Mutating a minibinder against a bacterial SH3 domain-containing protein

The starting design is an 88-residue helical minibinder that rests mainly its fourth helix against the target, an SH3 domain-containing protein from Roseobacteraceae. No binding has been measured here: every structure is computed, and every outcome is inferred from those structures.

Target sequence: MVDVKFGFLSGQRKTAHRLARFCSKRDFLSWAKNGEHPMGHHRVIADWDATYDDPILLNKGEELWLTGKSADWDGYVWVWATNQAGQEGWIPDNLAKDVDGKTFAKTEFSALELTCRQGEALHGTAEIHGWILCKNSVGSVGWVPAKNLARFANA

Starting design: QMKFTKKQVKEIKKELKKIAKSKDVEKLKEFMEKYGFSSSLMRALKKLMKLAKKAKETGTDEAKGKFAKAFATLNRRLNRVLDLRIKQ

In silico complex, binder last:
Amino acid sequence: MVDVKFGFLSGQRKTAHRLARFCSKRDFLSWAKNGEHPMGHHRVIADWDATYDDPILLNKGEELWLTGKSADWDGYVWVWATNQAGQEGWIPDNLAKDVDGKTFAKTEFSALELTCRQGEALHGTAEIHGWILCKNSVGSVGWVPAKNLARFANA
Amino acid sequence: QMKFTKKQVKEIKKELKKIAKSKDVEKLKEFMEKYGFSSSLMRALKKLMKLAKKAKETGTDEAKGKFAKAFATLNRRLNRVLDLRIKQ
């Protein structure tokens, strides 16, 4: 495994563009309501740099390919996947389902990460496998490791 | 989608490597048409060709950098997709 950071890389023009259009204020809240953990306000307690510039994007039902690489992130399993467009990245292991010898995405998923700096306030809306989907003050959306964040006490 | 032997993919990747070394977008277009790739990848090629035109027209480090980055990204995607086309 060549990636020493657990999680996703960011810097991808396409992924950020699609996520921004997909995640209008209402769409973003709708997606977050379907998540398992509504998260509220967070403060960044350690910097995070998105390290991948072309993270995988998956539509619901899209075929994907697993290389067999896996990683443990705070007890959660991530698997390395490639989509039909040749994007790759870590996805939650439970996102993939096998049907007749092929592998498909159970739900849509974006691997876009959010670069952020200590002290920054972020709005969390979902949590998957130890990562929180966050929106910053300028409207950028992406995943941040939960351990890099502290929840506001009354958030 | 057409499958290839492992040896065939190796030779196709050698062809791609020569194109990537020169960053020749017209040869890349011919390569992608020859072997057939997804509409998503063909759209990425169209965007790359626009960036190549912009870099040539403006000559700025910013435009050249955007072109080089987009070329590298498309090249990585093509290599990954070719690996998926190996017969099992």

Along helix 4, binder Lys69 and Arg76 meet Asp53 in a target loop, while binder Thr73 and Arg77 meet the neighboring Asp54. Further on, binder Arg77 and Arg80 lie over the target's stretch from Ala85 to Glu88, and binder Leu84 touches target Trp65. From helix 3, binder Leu41 reaches target Ala85. Each trial mutates the best design so far, called the reference, and is compared with it.

1. True or false: relative to the reference, Lys69Ala + Arg76Tyr would favor binding? False; it is predicted to disfavor binding strongly. In the reference, binder Lys69 lies against target Asp53, and binder Arg76 forms a salt bridge with the same aspartate. The variant has no reliable pose. Stripping positive charge from around this acidic residue is a plausible cause, though the two mutations cannot be judged separately.

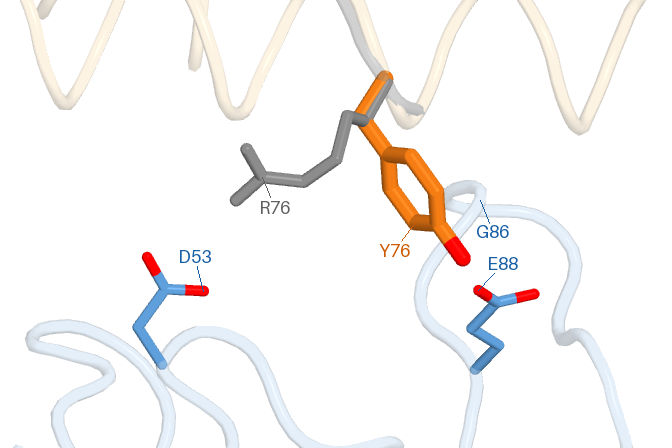
Arg76Tyr with target Asp53, Gly86 and Glu88; close-ups show the old side chain in gray, the new one in orange and target residues in blue. Each close-up shows one of several predicted models, with close polar atoms joined by dashes; the description keeps to bonds found in a majority of the models.

2. Does the Lys47Arg + Arg76Ser variant hold onto the target as well as before? No, it is predicted to hold on far less well. Binder Lys47, on helix 3, has no lasting target contact, and arginine preserves its charge. Serine at 76, however, is short and neutral and cannot recreate the salt bridge to target Asp53. The complex becomes uncertain, and suspicion falls on the loss of Arg76, although this pair does not isolate it.

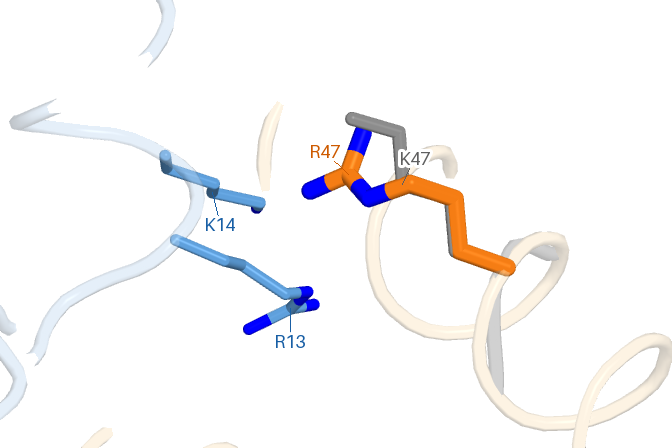
Lys47Arg with target Arg13 and Lys14.

3. Is Leu84Phe tolerated without loss of affinity? No, predicted affinity falls. Binder Leu84 sits near the end of helix 4, against the ring of target Trp65. Phenylalanine is also hydrophobic, yet the variant cannot be placed with confidence. Its broad, rigid ring may fit this spot less well than a branched aliphatic side chain.

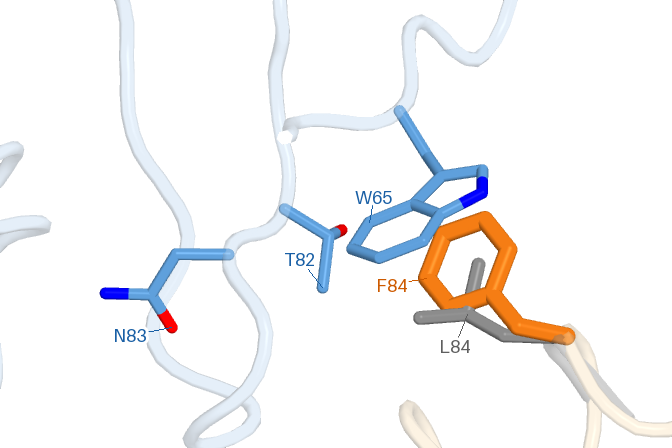
Leu84Phe with target Trp65, Thr82 and Asn83.

4. Does Arg80Glu weaken or strengthen the binder's grip? It greatly weakens the predicted grip. Binder Arg80 lies across target Gly86 and Glu88, donating a hydrogen bond to the glycine's backbone and forming a salt bridge with the glutamate. The variant finds no dependable pose. A glutamate at 80 can supply neither bond and would probably repel target Glu88.

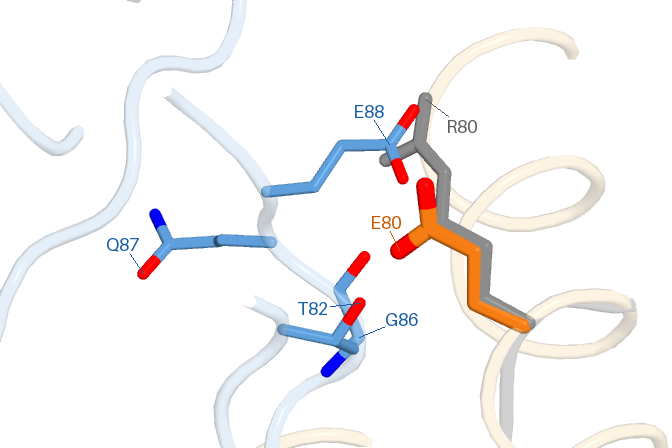
Arg80Glu with target Thr82, Gly86, Gln87 and Glu88.

5. Does Lys69Tyr improve binding, or is it a liability? It is a major liability in the prediction. The flexible chain of binder Lys69 rests on target Asp53, whereas the tyrosine variant has no well-defined position on the target. A bulky aromatic ring may be hard to accommodate beside this acidic loop.

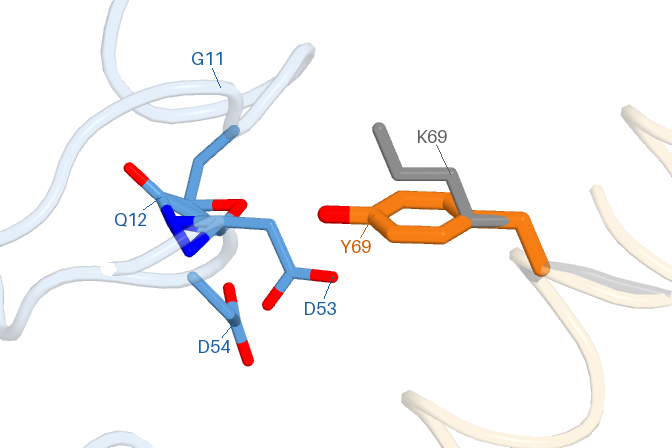
Lys69Tyr with target Gly11, Gln12, Asp53 and Asp54.

6. True or false: Arg80Gln would favor binding? False; predicted binding is much poorer. Glutamine can donate hydrogen bonds and carries no charge to repel target Glu88, but the pose is still unreliable. This suggests that polarity alone cannot replace the reach and positive charge with which binder Arg80 engages target Gly86 and Glu88.

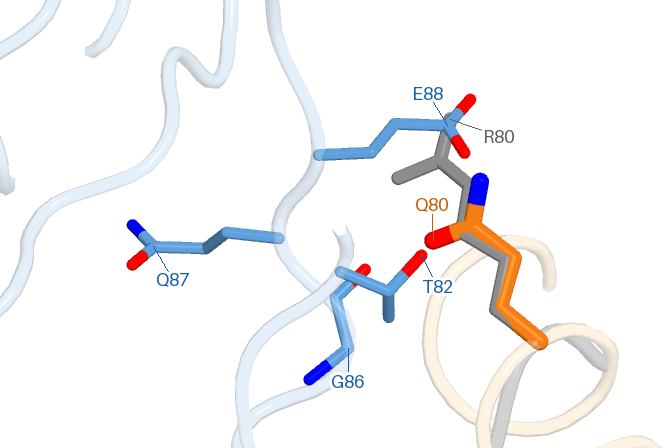
Arg80Gln with target Thr82, Gly86, Gln87 and Glu88.

7. Does the Leu84Ala variant hold on as well as the reference? No, its modelled hold is far weaker. Alanine suits a helix, but its methyl group offers little of the surface that binder Leu84 presents to target Trp65. No convincing complex emerges, probably because too little side chain remains to cover the tryptophan.

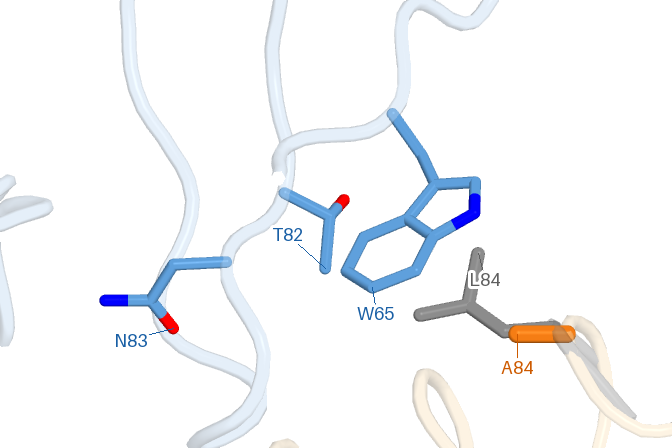
Leu84Ala with target Trp65, Thr82 and Asn83.

8. Is Arg43Glu tolerated without loss of affinity? Yes, and predicted affinity even improves. Binder position 43, on helix 3, makes no persistent target contact as either arginine or glutamate, so the contacts do not explain the gain. An acidic residue might ease charge repulsion within this lysine- and arginine-rich binder, but that is conjecture. Arg43Glu is carried forward into the reference.

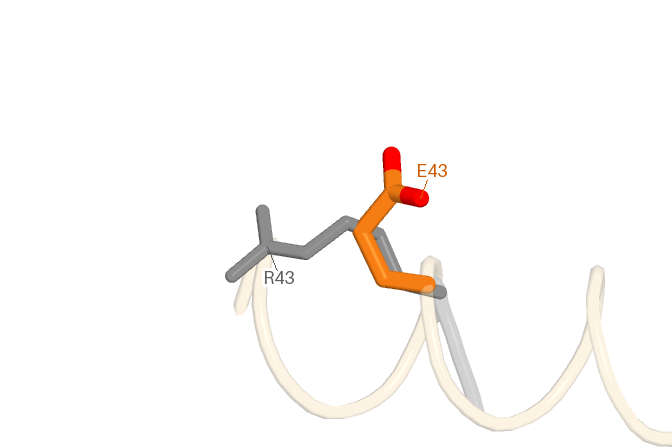
Arg43Glu, with no target residue near enough to draw.

9. Does Leu41Ala + Arg80Thr weaken or strengthen the grip? It is expected to weaken it severely. Binder Leu41 gives helix 3 a hydrophobic foothold on target Ala85, and binder Arg80 engages target Gly86 and Glu88. With both shortened, the pose is in doubt. The earlier substitutions at 80 suggest that losing arginine could be enough, so the cost of Leu41Ala remains unknown.

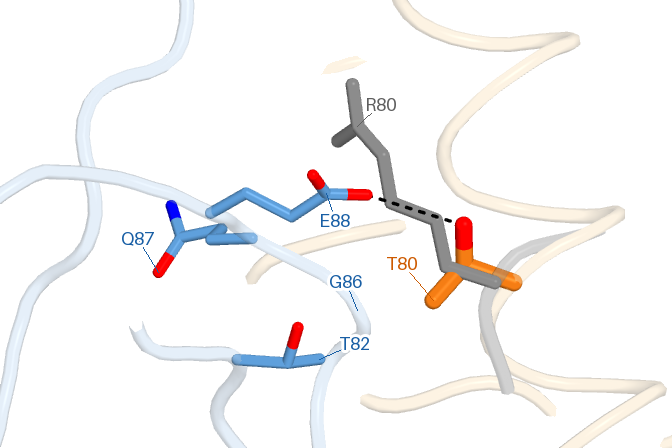
Arg80Thr with target Thr82, Gly86, Gln87 and Glu88.

10. Does Thr73His improve binding, or is it a liability? It is computed to be a serious liability. Binder Thr73 nestles against target Asp54, between the basic residues of helix 4. With histidine there, the binder has no trustworthy placement. The larger ring may crowd the aspartate, which also has to pair with binder Arg77.

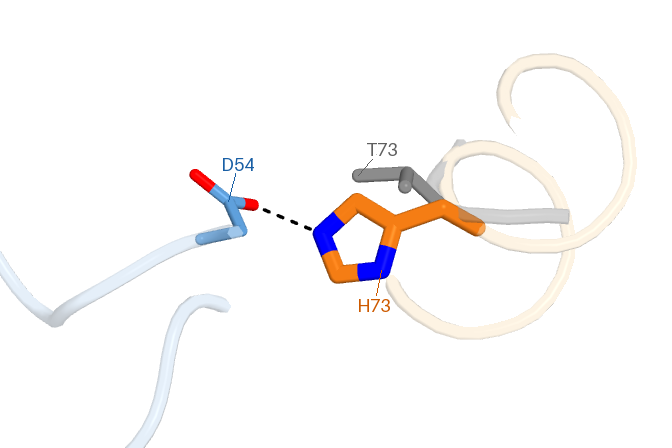
Thr73His with target Asp54.

11. True or false: Leu84Lys would favor binding? False; it is predicted to disfavor binding by a wide margin. Lysine can sometimes lie along a tryptophan ring, but here the contact between binder Leu84 and target Trp65 gives way to an unresolved pose. The patch seems to prefer a compact hydrophobic partner to a flexible, charged one.

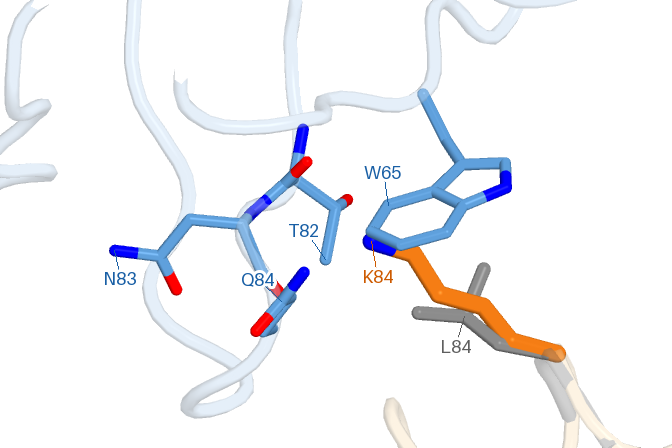
Leu84Lys with target Trp65, Thr82, Asn83 and Gln84.

12. Does the Ser40Thr + Leu84Ile variant hold on as well as before? Yes, and it is predicted to hold on even better. On helix 3, binder Ser40 only grazes target Ala85, whereas threonine, with its extra methyl group, settles against it. Binder Ile84 keeps the contact with target Trp65, offering leucine's size and hydrophobicity in a different shape. Either mutation or both could be responsible, and both join the reference.

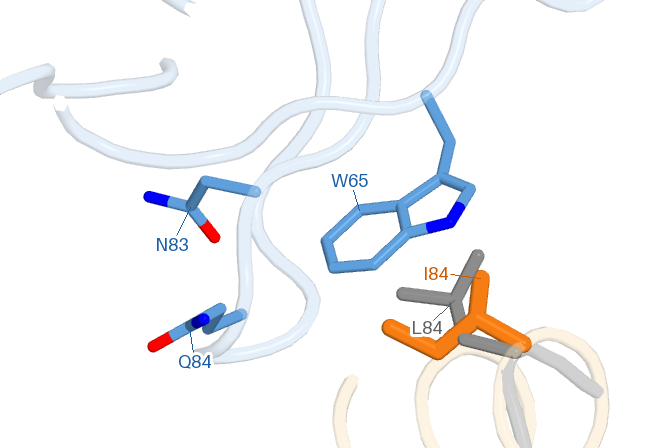
Leu84Ile with target Trp65, Asn83 and Gln84.

13. Is Ser38Met tolerated without loss of affinity? Yes, and computed affinity rises. Binder Ser38, on helix 3, just brushes target Gln84, and methionine makes no consistent target contact. Binder Thr40 also eases away from target Ala85, and binder Arg80 loses its hydrogen bond to the backbone of target Gly86. These changes do not account for the improvement. Ser38Met is kept in the reference.

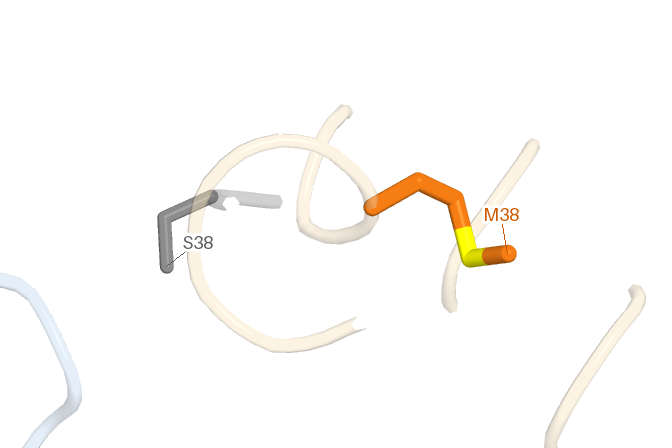
Ser38Met, with no target residue close enough to show.

14. Does Arg77Leu weaken or strengthen the grip? It sharply weakens the modelled grip. Binder Arg77 links separate parts of the target, forming a salt bridge with Asp54 while lying along Ala85, Gly86 and Gln87. The leucine variant lacks a credible pose. Leucine offers hydrophobic surface, but it has no charge for the aspartate and is probably too short to span the site.

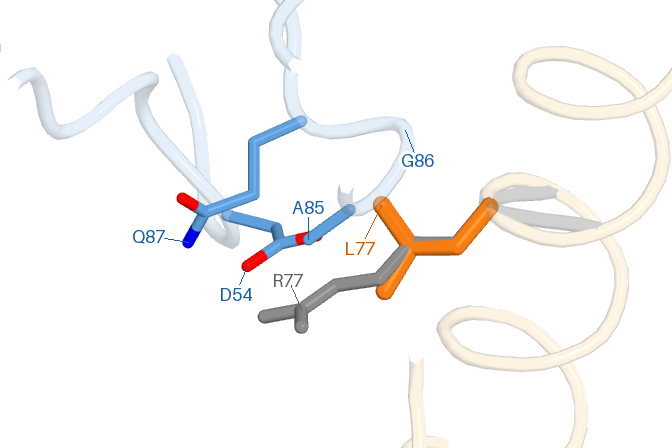
Arg77Leu with target Asp54, Ala85, Gly86 and Gln87.

15. Does Arg80Leu improve binding, or is it a liability? It is a predicted liability. In this reference, binder Arg80 simply rests on target Gly86 and Glu88, and leucine touches both as well, but binder Ile84 loses a contact it has with target Thr82. Leucine may mimic arginine's hydrocarbon stem while missing its reach and its attraction to the glutamate. The drop is milder than for the other substitutions at 80, though they were made on earlier references.

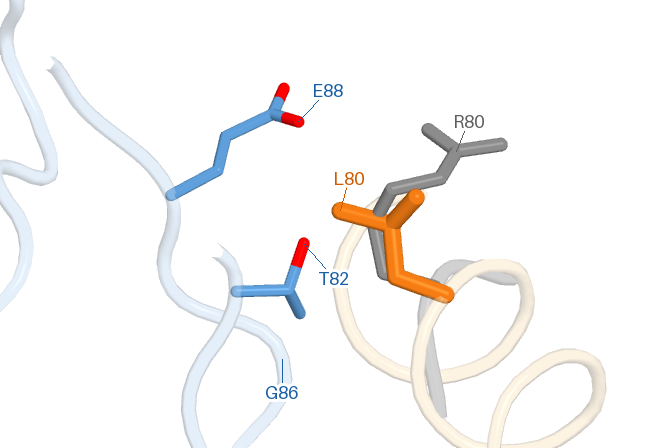
Arg80Leu with target Thr82, Gly86 and Glu88.

16. True or false: Thr40Phe would favor binding? False; predicted binding is about the same. Binder Thr40 now only skims target Gln84 and Ala85, while phenylalanine makes fuller contact with both. This edge of the interface apparently has room for a ring but offers little reward for it. The reference keeps Thr40.

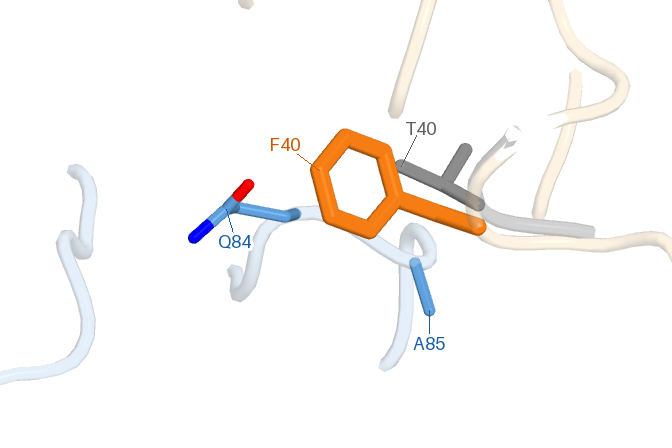
Thr40Phe with target Gln84 and Ala85.

17. Does the Lys69Thr variant hold on as well as before? Yes, just about as well in the prediction. Binder Lys69 touches target Asp53, and the shorter threonine makes no regular target contact. Neither that contact nor the charge seems essential in this reference, which fits the idea that tyrosine's trouble in trial 5 is bulk. The reference keeps Lys69.

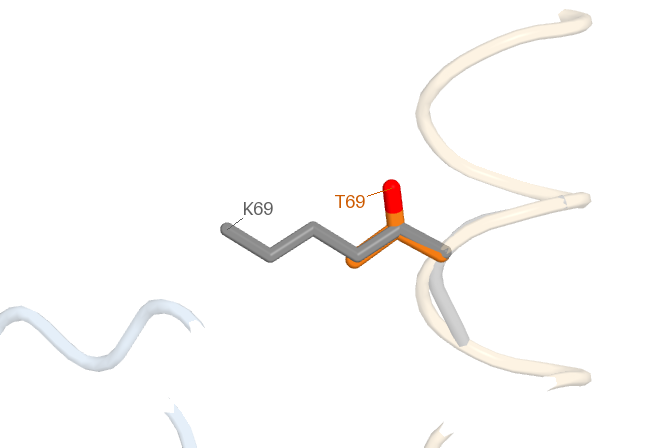
Lys69Thr, with no target residue within drawing range.

The best design overall comes from trial 13 and carries Ser38Met + Ser40Thr + Arg43Glu + Leu84Ile. It has a confidently modelled interface and is predicted to bind far better than the starting design.

Final design: QMKFTKKQVKEIKKELKKIAKSKDVEKLKEFMEKYGFMSTLMEALKKLMKLAKKAKETGTDEAKGKFAKAFATLNRRLNRVLDIRIKQ

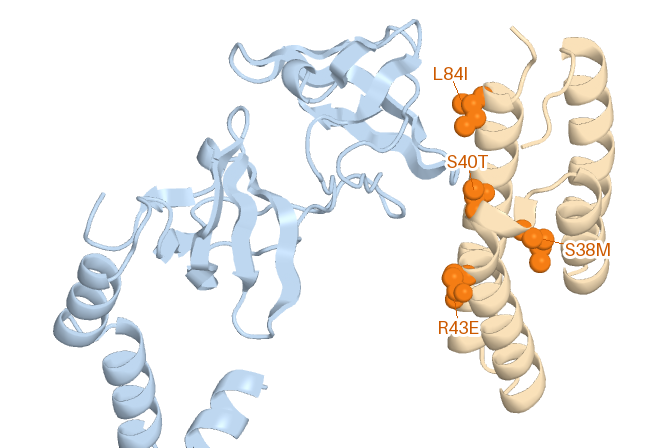
The whole final complex, with the target in pale blue, the binder in pale orange and side chains that differ from the start as orange spheres.

What does this target want from a binder? The predictions favor a helix that presents arginines to its acidic residues. Binder Arg77 should pair with target Asp54 and lie along Ala85 to Gln87, and binder Arg80 should cover target Gly86 and Glu88. Binder Arg76, paired with target Asp53, also looks worth keeping, though it is only ever replaced alongside another mutation. Beside these, the predictions favor a compact threonine at binder position 73 against target Asp54, and isoleucine or leucine at binder position 84 against target Trp65. Binder Leu41 and Val81 add hydrophobic contact with target Ala85, although neither is tested alone.

The margins look more forgiving: binder position 69 accepts lysine or threonine, and position 40 accepts threonine or phenylalanine. Binder Met38 and Glu43 are favored without any steady target contact. The predictions argue against neutral replacements for the interface arginines, an acidic residue at 80, tyrosine at 69, histidine at 73, and a tiny, charged or aromatic side chain at 84.